# Fitting a minibinder to a charged site on a YkvP/CgeB-like protein

A site lined with arginines, acidic side chains and exposed backbone poses a chemical problem: a binder must replace the water around these polar groups while covering the nonpolar patches between them. The target here was the spore protein YkvP/CgeB glycosyl transferase-like domain-containing protein from Micrococcales. All structures and binding effects were predicted by computation, and none was measured.

Target sequence: MSTPAATPAPTAGPLRVLGLFDHAGVRRGQDRLPLSGRVSGPYRVDLLMDEGVDLVPLAPATGRIHRKLRDVVEHRTGVRVDLALRGLPRAVRADAVLCMLEDKAVLPAALRRRRIPPYRSVPLVVVSCWWAEEILHGSAEQRRRIARTVRQVDRILVFSRNQVEAFGAIGAAEKMVPIPFGVDEDWYTPAGPRRPRMQVAAMGIDRGRDFETLMDAARLTPEIRYDVFTQPGRIPSPPENVTLHPPTSMQQHRENLRAADLVLVPTHDLAYPTGQSVLLEAMACGRCTAVTRTAAMDEYVDDGRTNLALPLHDAAGIAAVVRRACADPLLRSRLGAAARAEVEERFTFRRTWREAAAVLRGIA

Starting minibinder, 84 residues: REIREDSLYDFLDYYSAIVLGYHPDDTLFIPDDEDSEELIDLSNEFMAEEVERRRRRGYFRFRSSYEFERRFKRFLRRKGVRIV

This is the structural model for those sequences.
Amino acid sequence: MSTPAATPAPTAGPLRVLGLFDHAGVRRGQDRLPLSGRVSGPYRVDLLMDEGVDLVPLAPATGRIHRKLRDVVEHRTGVRVDLALRGLPRAVRADAVLCMLEDKAVLPAALRRRRIPPYRSVPLVVVSCWWAEEILHGSAEQRRRIARTVRQVDRILVFSRNQVEAFGAIGAAEKMVPIPFGVDEDWYTPAGPRRPRMQVAAMGIDRGRDFETLMDAARLTPEIRYDVFTQPGRIPSPPENVTLHPPTSMQQHRENLRAADLVLVPTHDLAYPTGQSVLLEAMACGRCTAVTRTAAMDEYVDDGRTNLALPLHDAAGIAAVVRRACADPLLRSRLGAAARAEVEERFTFRRTWREAAAVLRGIA
Amino acid sequence: REIREDSLYDFLDYYSAIVLGYHPDDTLFIPDDEDSEELIDLSNEFMAEEVERRRRRGYFRFRSSYEFERRFKRFLRRKGVRIV
């Protein structure tokens, strides 16, 4: 009679993880949010340090000549050579390497394929936002390049469960670990007066936003005012009832969410959960949200309980949802309160990185 | 008017990734120091000028983060911003 497998013995010290990031804002314990009002890196990855991970961050070099050469090579190729090469000495002592997005993994994977220490043996974990979409809808050459990198990767973290199937096309579904995305629920909170009030707000600069359909819906609802926050030039000819705003600071963004009666997240149907950050931020602020319900967003949306679902590429359907929400303050209040409760239960960055830390410990 | 060099390069690395569209999530700029509001305002002015200069009626993309950085730093100098 066999006994169940025992839980692995805990390691003697904290798990040492080399993190490859886009910028230097992530720091060991020193810049923990919200203590300073500063954001300490993408998606509050600093919260790994509360889970027994000794996160050693590495960010791009800042030297003038080095930066110039780095930028030419890396942006022409999409490969983060600087981070991977400067990471070599730190990876020697690391229990795992965390690549904060795919481009950081390409050179470490190539070095591992060539059996170059330390990347030859150190576990490699990648947070993926683009690969599922590129596998499904990219060129055969792009898919082959992704497969070469993924063969050298030990685990792939994604923020929606639908993406696991996409990696089946390259034989990598077993490497996939879906983890819930989150929000900083201590920064994004219901609070304060809602003045000046906005009826409908929409925020985003990602290409996955369906602003074309939103503009058509706004034309169908001339009695409703829309405030849209996006990159200058993204929407060239808005109707009169749409006011365009450029991107704002984190503080102003939170105040805009708090001031909006309805936050709208219209998206295209992509393999990754485009718009999930703004959705969860608005929910955390206790706002009524309306969001395109795609396969990638499905686990973050509960139509009629925490959000309103928008129909994909359907301006008249969007207009109808917006009119309903704008006309019914009790509906908005009920959905907003339920949305905040859902974030507190399921969609915090604390939970995100607790689950990621379990993955890192399992492969170290 | 002065911006710290390390604040500028943190901004450039983070914001150029978003502006160039290779970061899929829709992160509004969230700098981690006291220069952040000014850098956001300056970058918004810069992007408005770039849209007009290119005569584009929609989203456009720089060829690389180096192009964005070079043009933005030139814009900052033209506006009298000193990098310290």
């Amino acid at each position: 009679m066999s006994t169940p497998a025992a839980t692995p013995a805990p390691t003697a010290g904290p798990l040492r993880v080399l993190g490859l990031f886009d910028h230097a804002g992530v720091r060991r314990g020193q810049d923990r949010l919200p203590l300073s009002g500063r954001v300490s890196g993408p998606y509050r990855v600093d919260l790994l340090m509360d889970e027994g991970v000794d996160l050693v961050p590495l960010a791009p070099a800042t030297g003038r000549i080095h930066r110039k050469l780095r930028d030419v090579v890396e942006h022409r190729t999409g490969v983060r050579v600087d981070l991977a090469l400067r990471g070599l000495p730190r990876a020697v002592r690391a229990d795992a390497v965390l690549c904060m997005l795919e481009d950081k993994a390409v050179l470490p994977a190539a070095l591992r394929r060539r059996r170059i220490p330390p990347y030859r043996s150190v576990p490699l974990v990648v947070v993926s936002c683009w690969w599922a979409e590129e596998i499904l809808h990219g060129s055969a050459e792009q898919r082959r390049r992704i497969a070469r990198t993924v063969r050298q990767v030990d685990r792939i973290l994604v923020f929606s469960r639908n993406q696991v199937e996409a990696f089946g096309a390259i034989g990598a579904a077993e490497k996939m670990v879906p983890i819930p995305f989150g929000v900083d629920e201590d920064w994004y909170t219901p609070a304060g007066p809602r003045r000046p009030r906005m009826q409908v707000a929409a925020m985003g600069i990602d290409r996955g936003r369906d602003f074309e359909t939103l503009m058509d819906a706004a034309r169908l609802t001339p009695e409703i005012r829309y405030d849209v926050f996006t990159q200058p030039g993204r929407i060239p000819s808005p109707p009169e009832n749409v006011t365009l705003h450029p991107p704002t600071s984190m503080q102003q963004h939170r105040e805009n969410l708090r001031a909006a009666d309805l936050v709208l997240v219209p998206t295209h149907d992509l393999a990754y959960p485009t718009g999930q950050s703004v959705l969860l931020e608005a929910m955390a602020c206790g706002r009524c949200t309306a969001v395109t319900r795609t396969a990638a967003m499905d686990e973050y949306v509960d139509d009629g309980r925490t959000n309103l679902a928008l129909p994909l590429h359907d301006a008249a359907g969007i207009a109808a949802v917006v009119r309903r929400a704008c006309a019914d303050p009790l509906l908005r209040s009920r959905l907003g309160a339920a949305a905040r409760a859902e974030v507190e239960e399921r969609f915090t960055f604390r939970r995100t990185w607790r689950e990621a830390a379990a993955v890192l410990r399992g492969i170290a | 008017r002065e911006i710290r060099e390390d604040s500028l390069y943190d901004f450039l690395d983070y914001y150029s990734a978003i502006v160039l569209g290779y970061h899929p999530d829709d992160t509004l700029f969230i700098p981690d120091d006291e220069d952040s509001e000014e850098l956001i305002d300056l970058s918004n002015e810069f992007m408005a000028e770039e849209v007009e200069r290119r005569r584009r009626r929609g989203y456009f993309r720089f060829r690389s983060s180096y192009e964005f950085e070079r043009r933005f730093k030139r814009f900052l100098r033209r506006k009298g911003v000193r990098i310290v």

In the starting complex, the binder's first helix faced target His23, Arg67 and Arg70. The following loop reached target Trp130 and Arg209, and the second helix lay along target Pro232 and Pro246. Residues below belong to the binder unless marked as the target's.

## Trial 1. Gly21 and Gly58

With isoleucine in place of Gly21 and leucine in place of Gly58, the design ranked far worse than the start. Both glycines sat in loops, Gly21 grazing target Trp130 and Gly58 sharing a backbone hydrogen bond with target Gly233. The variant had no reliable pose, so crowding or backbone strain remained only possible explanations.

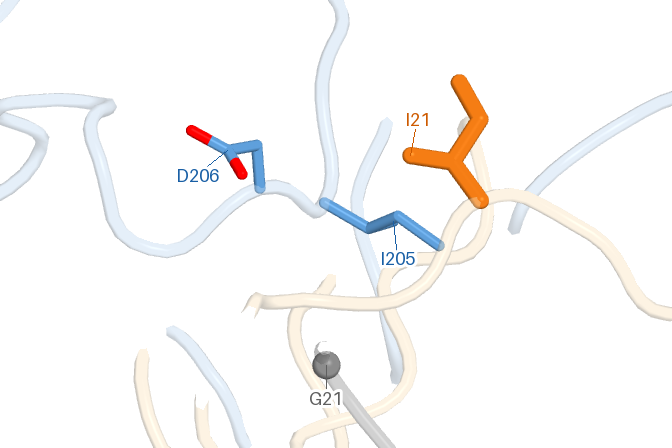
Isoleucine in place of Gly21, overlaid on the earlier pose, with the old residue gray, the new one orange and target Ile205 and Asp206 blue. Dashes in these pictures mark polar contacts in a single prediction; a bond that most other predictions lack is treated as absent in the text.

## Trial 2. His23, Ile40 and Ser65

Tryptophan in place of His23, glutamate in place of Ile40 and threonine in place of Ser65 were together predicted to impair binding. Loop residue His23 had hydrogen-bonded to target Tyr43, second-helix Ile40 had rested against target Thr248 and Ser249, and third-helix Ser65 had skimmed target Asp71. Added bulk or a partly buried charge may have interfered, but the variant could not be placed with confidence.

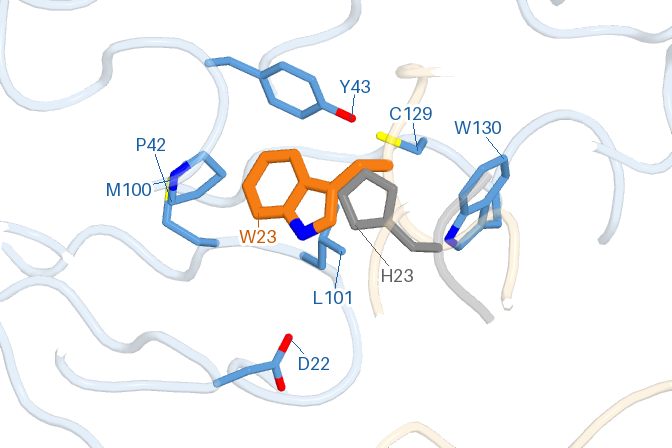
Tryptophan in place of His23, near target Asp22, Tyr43 and Trp130.

## Trial 3. Tyr22, Phe29 and Tyr59

With lysine in place of Tyr22, glutamine in place of Phe29 and tryptophan in place of Tyr59, computed binding went up sharply. These loop edits were carried forward in the new running best.

Lys22 gave up tyrosine's packing against target His75, while Gln29, like phenylalanine, made only glancing contact. Trp59 still lay against target Gln231 and Arg234, perhaps covering them better with its larger ring, but lost the backbone bond to target Gly233. Elsewhere, Tyr15 gained a hydrogen bond to target Gln231, and Asp26 gained one to the backbone of target Ser277. The benefit may therefore have been partly indirect, and no single edit could be credited.

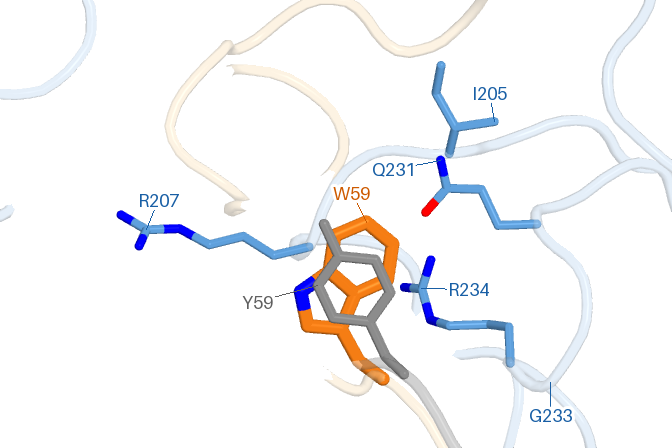
Tryptophan in place of Tyr59, near target Arg207, Gln231 and Arg234.

## Trial 4. Tyr14 and Tyr15

Phenylalanine in place of Tyr14 and tryptophan in place of Tyr15, both in the first helix, ranked far worse than the running best. Phe14 preserved the packing against target His23, but Trp15 lost the hydrogen bond to target Gln231. Asp26 also lost its bonds to the backbone of target Ser277 and Val278, suggesting that a helix change could unsettle the adjoining loop.

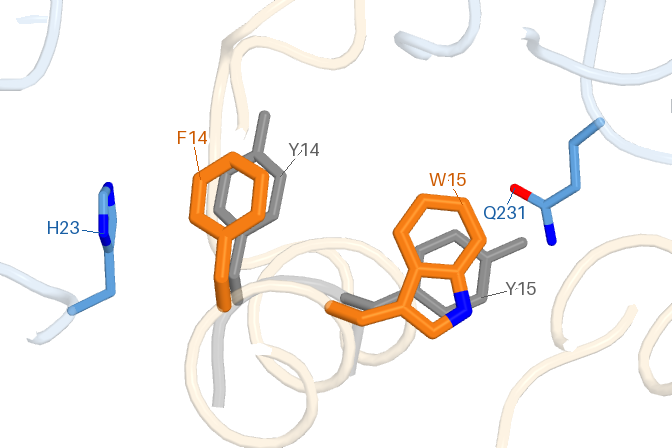
Phenylalanine in place of Tyr14 and tryptophan in place of Tyr15, with target His23 and Gln231.

## Trial 5. Tyr9, Asp10 and Leu28

Arginine in place of both Tyr9 and Asp10, with valine in place of Leu28, made the design much less likely to bind, by the model. In the first helix, Arg9 set a positive charge beside target Arg67, where tyrosine had packed. Arg10 lost aspartate's salt bridge to target Arg28 and its hydrogen bonds to the backbone of target Ala24 and Gly25. Loop residue Val28 still touched target Ile205 and Pro247, so charge mismatch seemed the likelier cause.

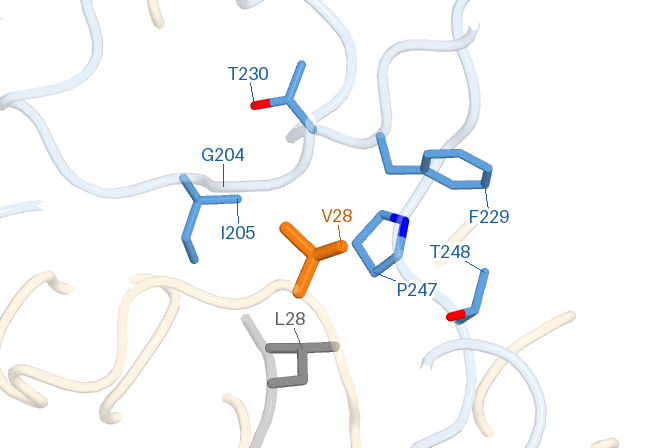
Valine in place of Leu28, near target Ile205 and Pro247.

## Trial 6. Asp25 and Trp59

Serine in place of Asp25 and tyrosine in place of Trp59 sent computed binding steeply down. Asp25 had both packed against and hydrogen-bonded to target Tyr43, whereas the shorter serine offered only a backbone bond. Tyr59 leaned on target Arg207 instead of target Gln231 and Arg234. This reversion was consistent with a useful role for tryptophan, although it did not isolate one.

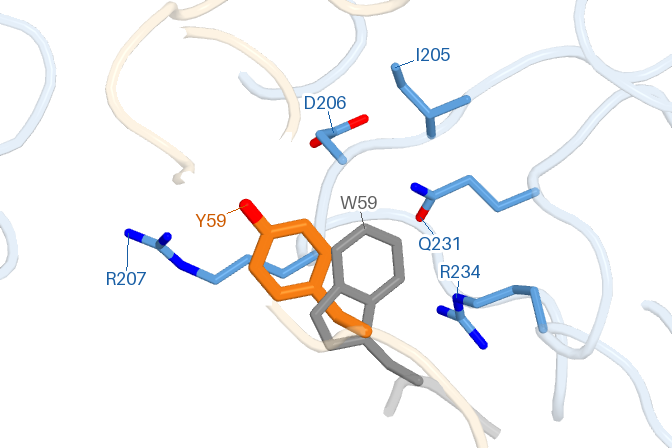
Tyrosine in place of Trp59, near target Arg207, Gln231 and Arg234.

## Trial 7. Tyr9, Asp10 and His23

The combination of glutamine in place of Tyr9, methionine in place of Asp10 and tyrosine in place of His23 was predicted to be very harmful. Gln9 exchanged ring packing for a hydrogen bond to target Arg67, and Asp13 lost its salt bridge to that arginine. Methionine replaced none of Asp10's polar contacts. Tyr23 kept histidine's bond to target Asp22 and added packing against target Tyr43 and Leu101, which apparently did not offset the losses.

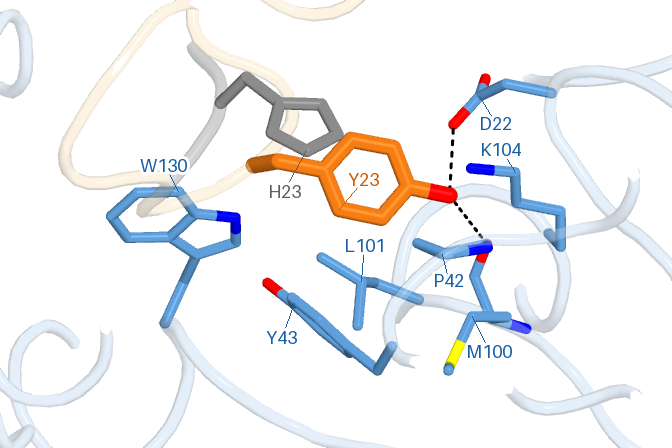
Tyrosine in place of His23, near target Asp22, Pro42, Tyr43 and Leu101.

## Trial 8. Asp25 and Gly58

With arginine in place of Asp25 and aspartate in place of Gly58, the design ranked far worse. Arg25 still lay against target Tyr43 but no longer hydrogen-bonded to it, and Asp58 lost the backbone bond to target Gly233. Glycine adopts backbone angles that other residues resist, which could explain why neither leucine nor aspartate appeared to suit this loop.

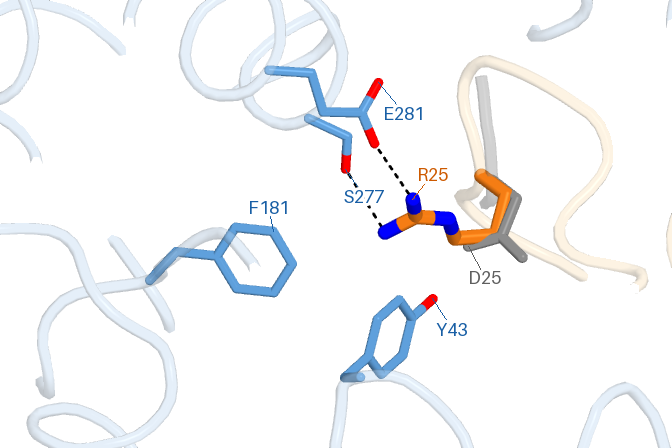
Arginine in place of Asp25, near target Tyr43, Ser277 and Glu281.

## Trial 9. Asp13, Gly21 and Asn44

Valine in place of Asp13, tyrosine in place of Gly21 and leucine in place of Asn44 were predicted to impair binding severely. First-helix Asp13 had formed salt bridges with target Arg67 and Arg70, and second-helix Asn44 had hydrogen-bonded to the backbone of target Pro247. Hydrocarbon side chains can do neither. Tyrosine also added bulk where glycine had brushed target Trp130 and Arg207, but without a dependable pose the cause stayed uncertain.

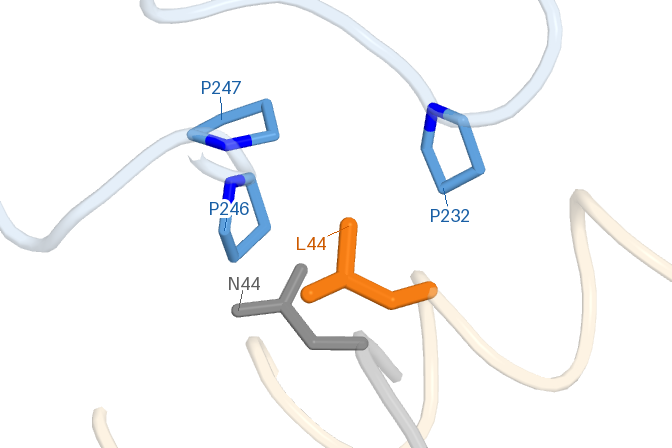
Leucine in place of Asn44, near target Pro232, Pro246 and Pro247.

## Trial 10. Asp13, Asp26 and Phe60

With lysine in place of Asp13, glutamine in place of Asp26 and tryptophan in place of Phe60, computed binding went far down. The binder shifted, and Lys13 paired with target Asp71 instead of the arginines. Neutral Gln26 kept hydrogen bonds to target Ile205 and Ser277 but lost the salt bridge to target Arg209. New packing by loop residue Trp60 against target Gln231 and Arg234 seemingly could not compensate.

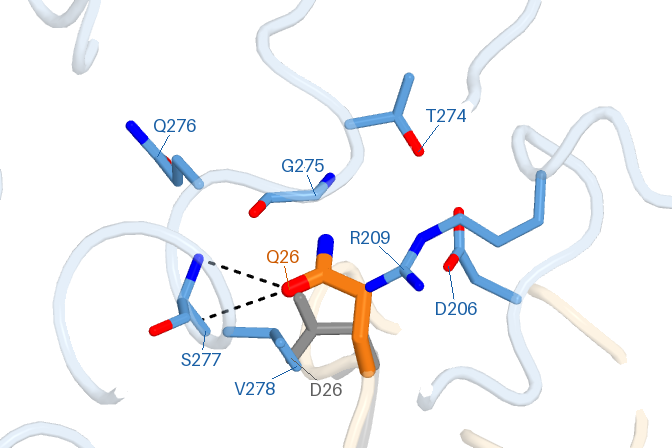
Glutamine in place of Asp26, near target Arg209, Ser277 and Val278.

## Trial 11. Tyr9, Asp33 and Glu37

Phenylalanine in place of Tyr9, leucine in place of Asp33 and aspartate in place of Glu37 left the design far less likely to bind, by the model. Phe9 stayed against target Arg67 but traded target Thr62 for Arg64. Loop residue Asp33 and second-helix Glu37 had hardly touched the target. These modest local changes did not explain so large a drop, though the loss of Tyr15's bond to target Gln231 may have contributed.

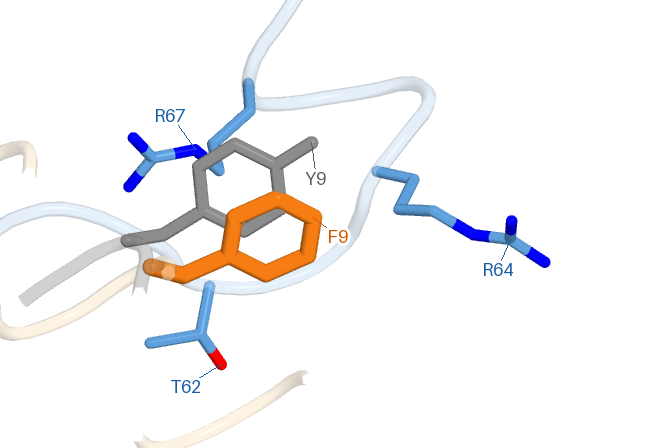
Phenylalanine in place of Tyr9, near target Thr62, Arg64 and Arg67.

## Trial 12. Asn44 and Glu69

Leucine in place of Asn44 and threonine in place of Glu69 ranked far worse. The edits removed the amide that bonded to target Pro247 and the third-helix carboxylate that paired with target Arg67. Either loss could have outweighed any relief of repulsion between Glu69 and target Asp71, but no trustworthy pose emerged.

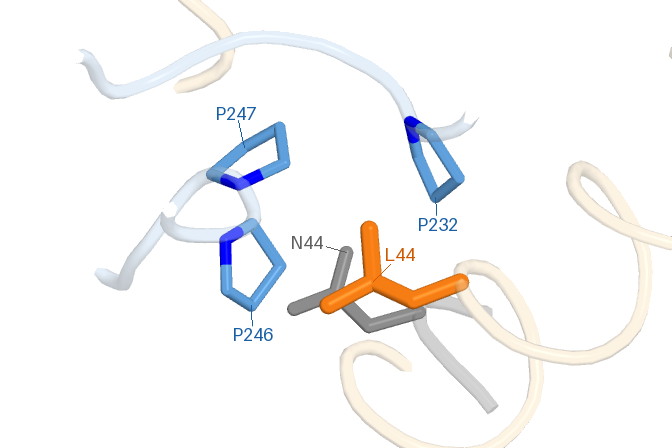
Leucine in place of Asn44, beside target Pro246 and Pro247.

## Trial 13. Pro31 and Arg55

Glutamate in place of Pro31 and glycine in place of Arg55 were together predicted to be helpful, and both loop edits were kept. Glu31 grazed target Met250, as proline had, and also target Gln251. Position 55 made no lasting contact before or after. The contacts did not explain the gain, although a more negative binder might suit this arginine-rich site.

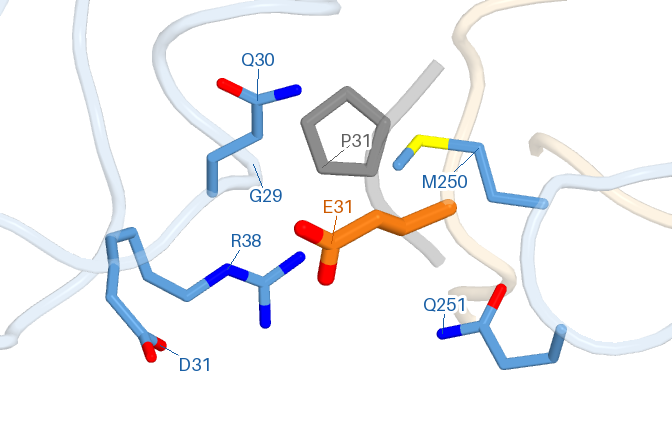
Glutamate in place of Pro31, near target Arg38, Met250 and Gln251.

## What the target wants

The overall best design came from trial 13 and ranked far better than the start. It carried Lys22, Gln29, Glu31, Gly55 and Trp59, and its interface was predicted with confidence.

Final sequence: REIREDSLYDFLDYYSAIVLGKHPDDTLQIEDDEDSEELIDLSNEFMAEEVERRGRRGWFRFRSSYEFERRFKRFLRRKGVRIV

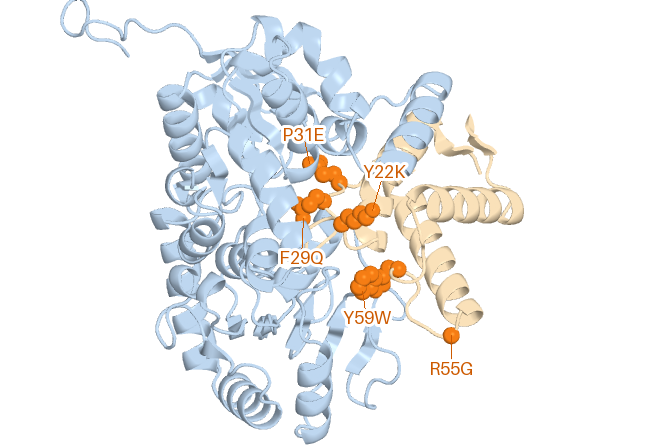
The final complex, with the target pale blue, the binder pale orange and side chains that differ from the start as orange spheres.

Because every trial combined edits, preferences at single positions remained inferences. The predictions favored carboxylates facing the target's arginines and hydrogen-bond donors: Asp10 at the backbone of target Ala24 and Gly25, Asp13 and Glu69 at target Arg67, Asp25 at target Tyr43, and Asp26 at target Arg209. They also favored neutral hydrogen-bonding side chains, with Tyr15 reaching target Gln231 and Asn44 reaching target Pro247. Around these, the preferred designs laid the aromatic rings of Tyr9 and Trp59 against target arginines, and nonpolar Ile18 and Leu28 against target Ile205.

The predictions disfavored combinations that neutralized or reversed those acids, enlarged Gly21 or Gly58, or gained packing at the expense of established polar contacts.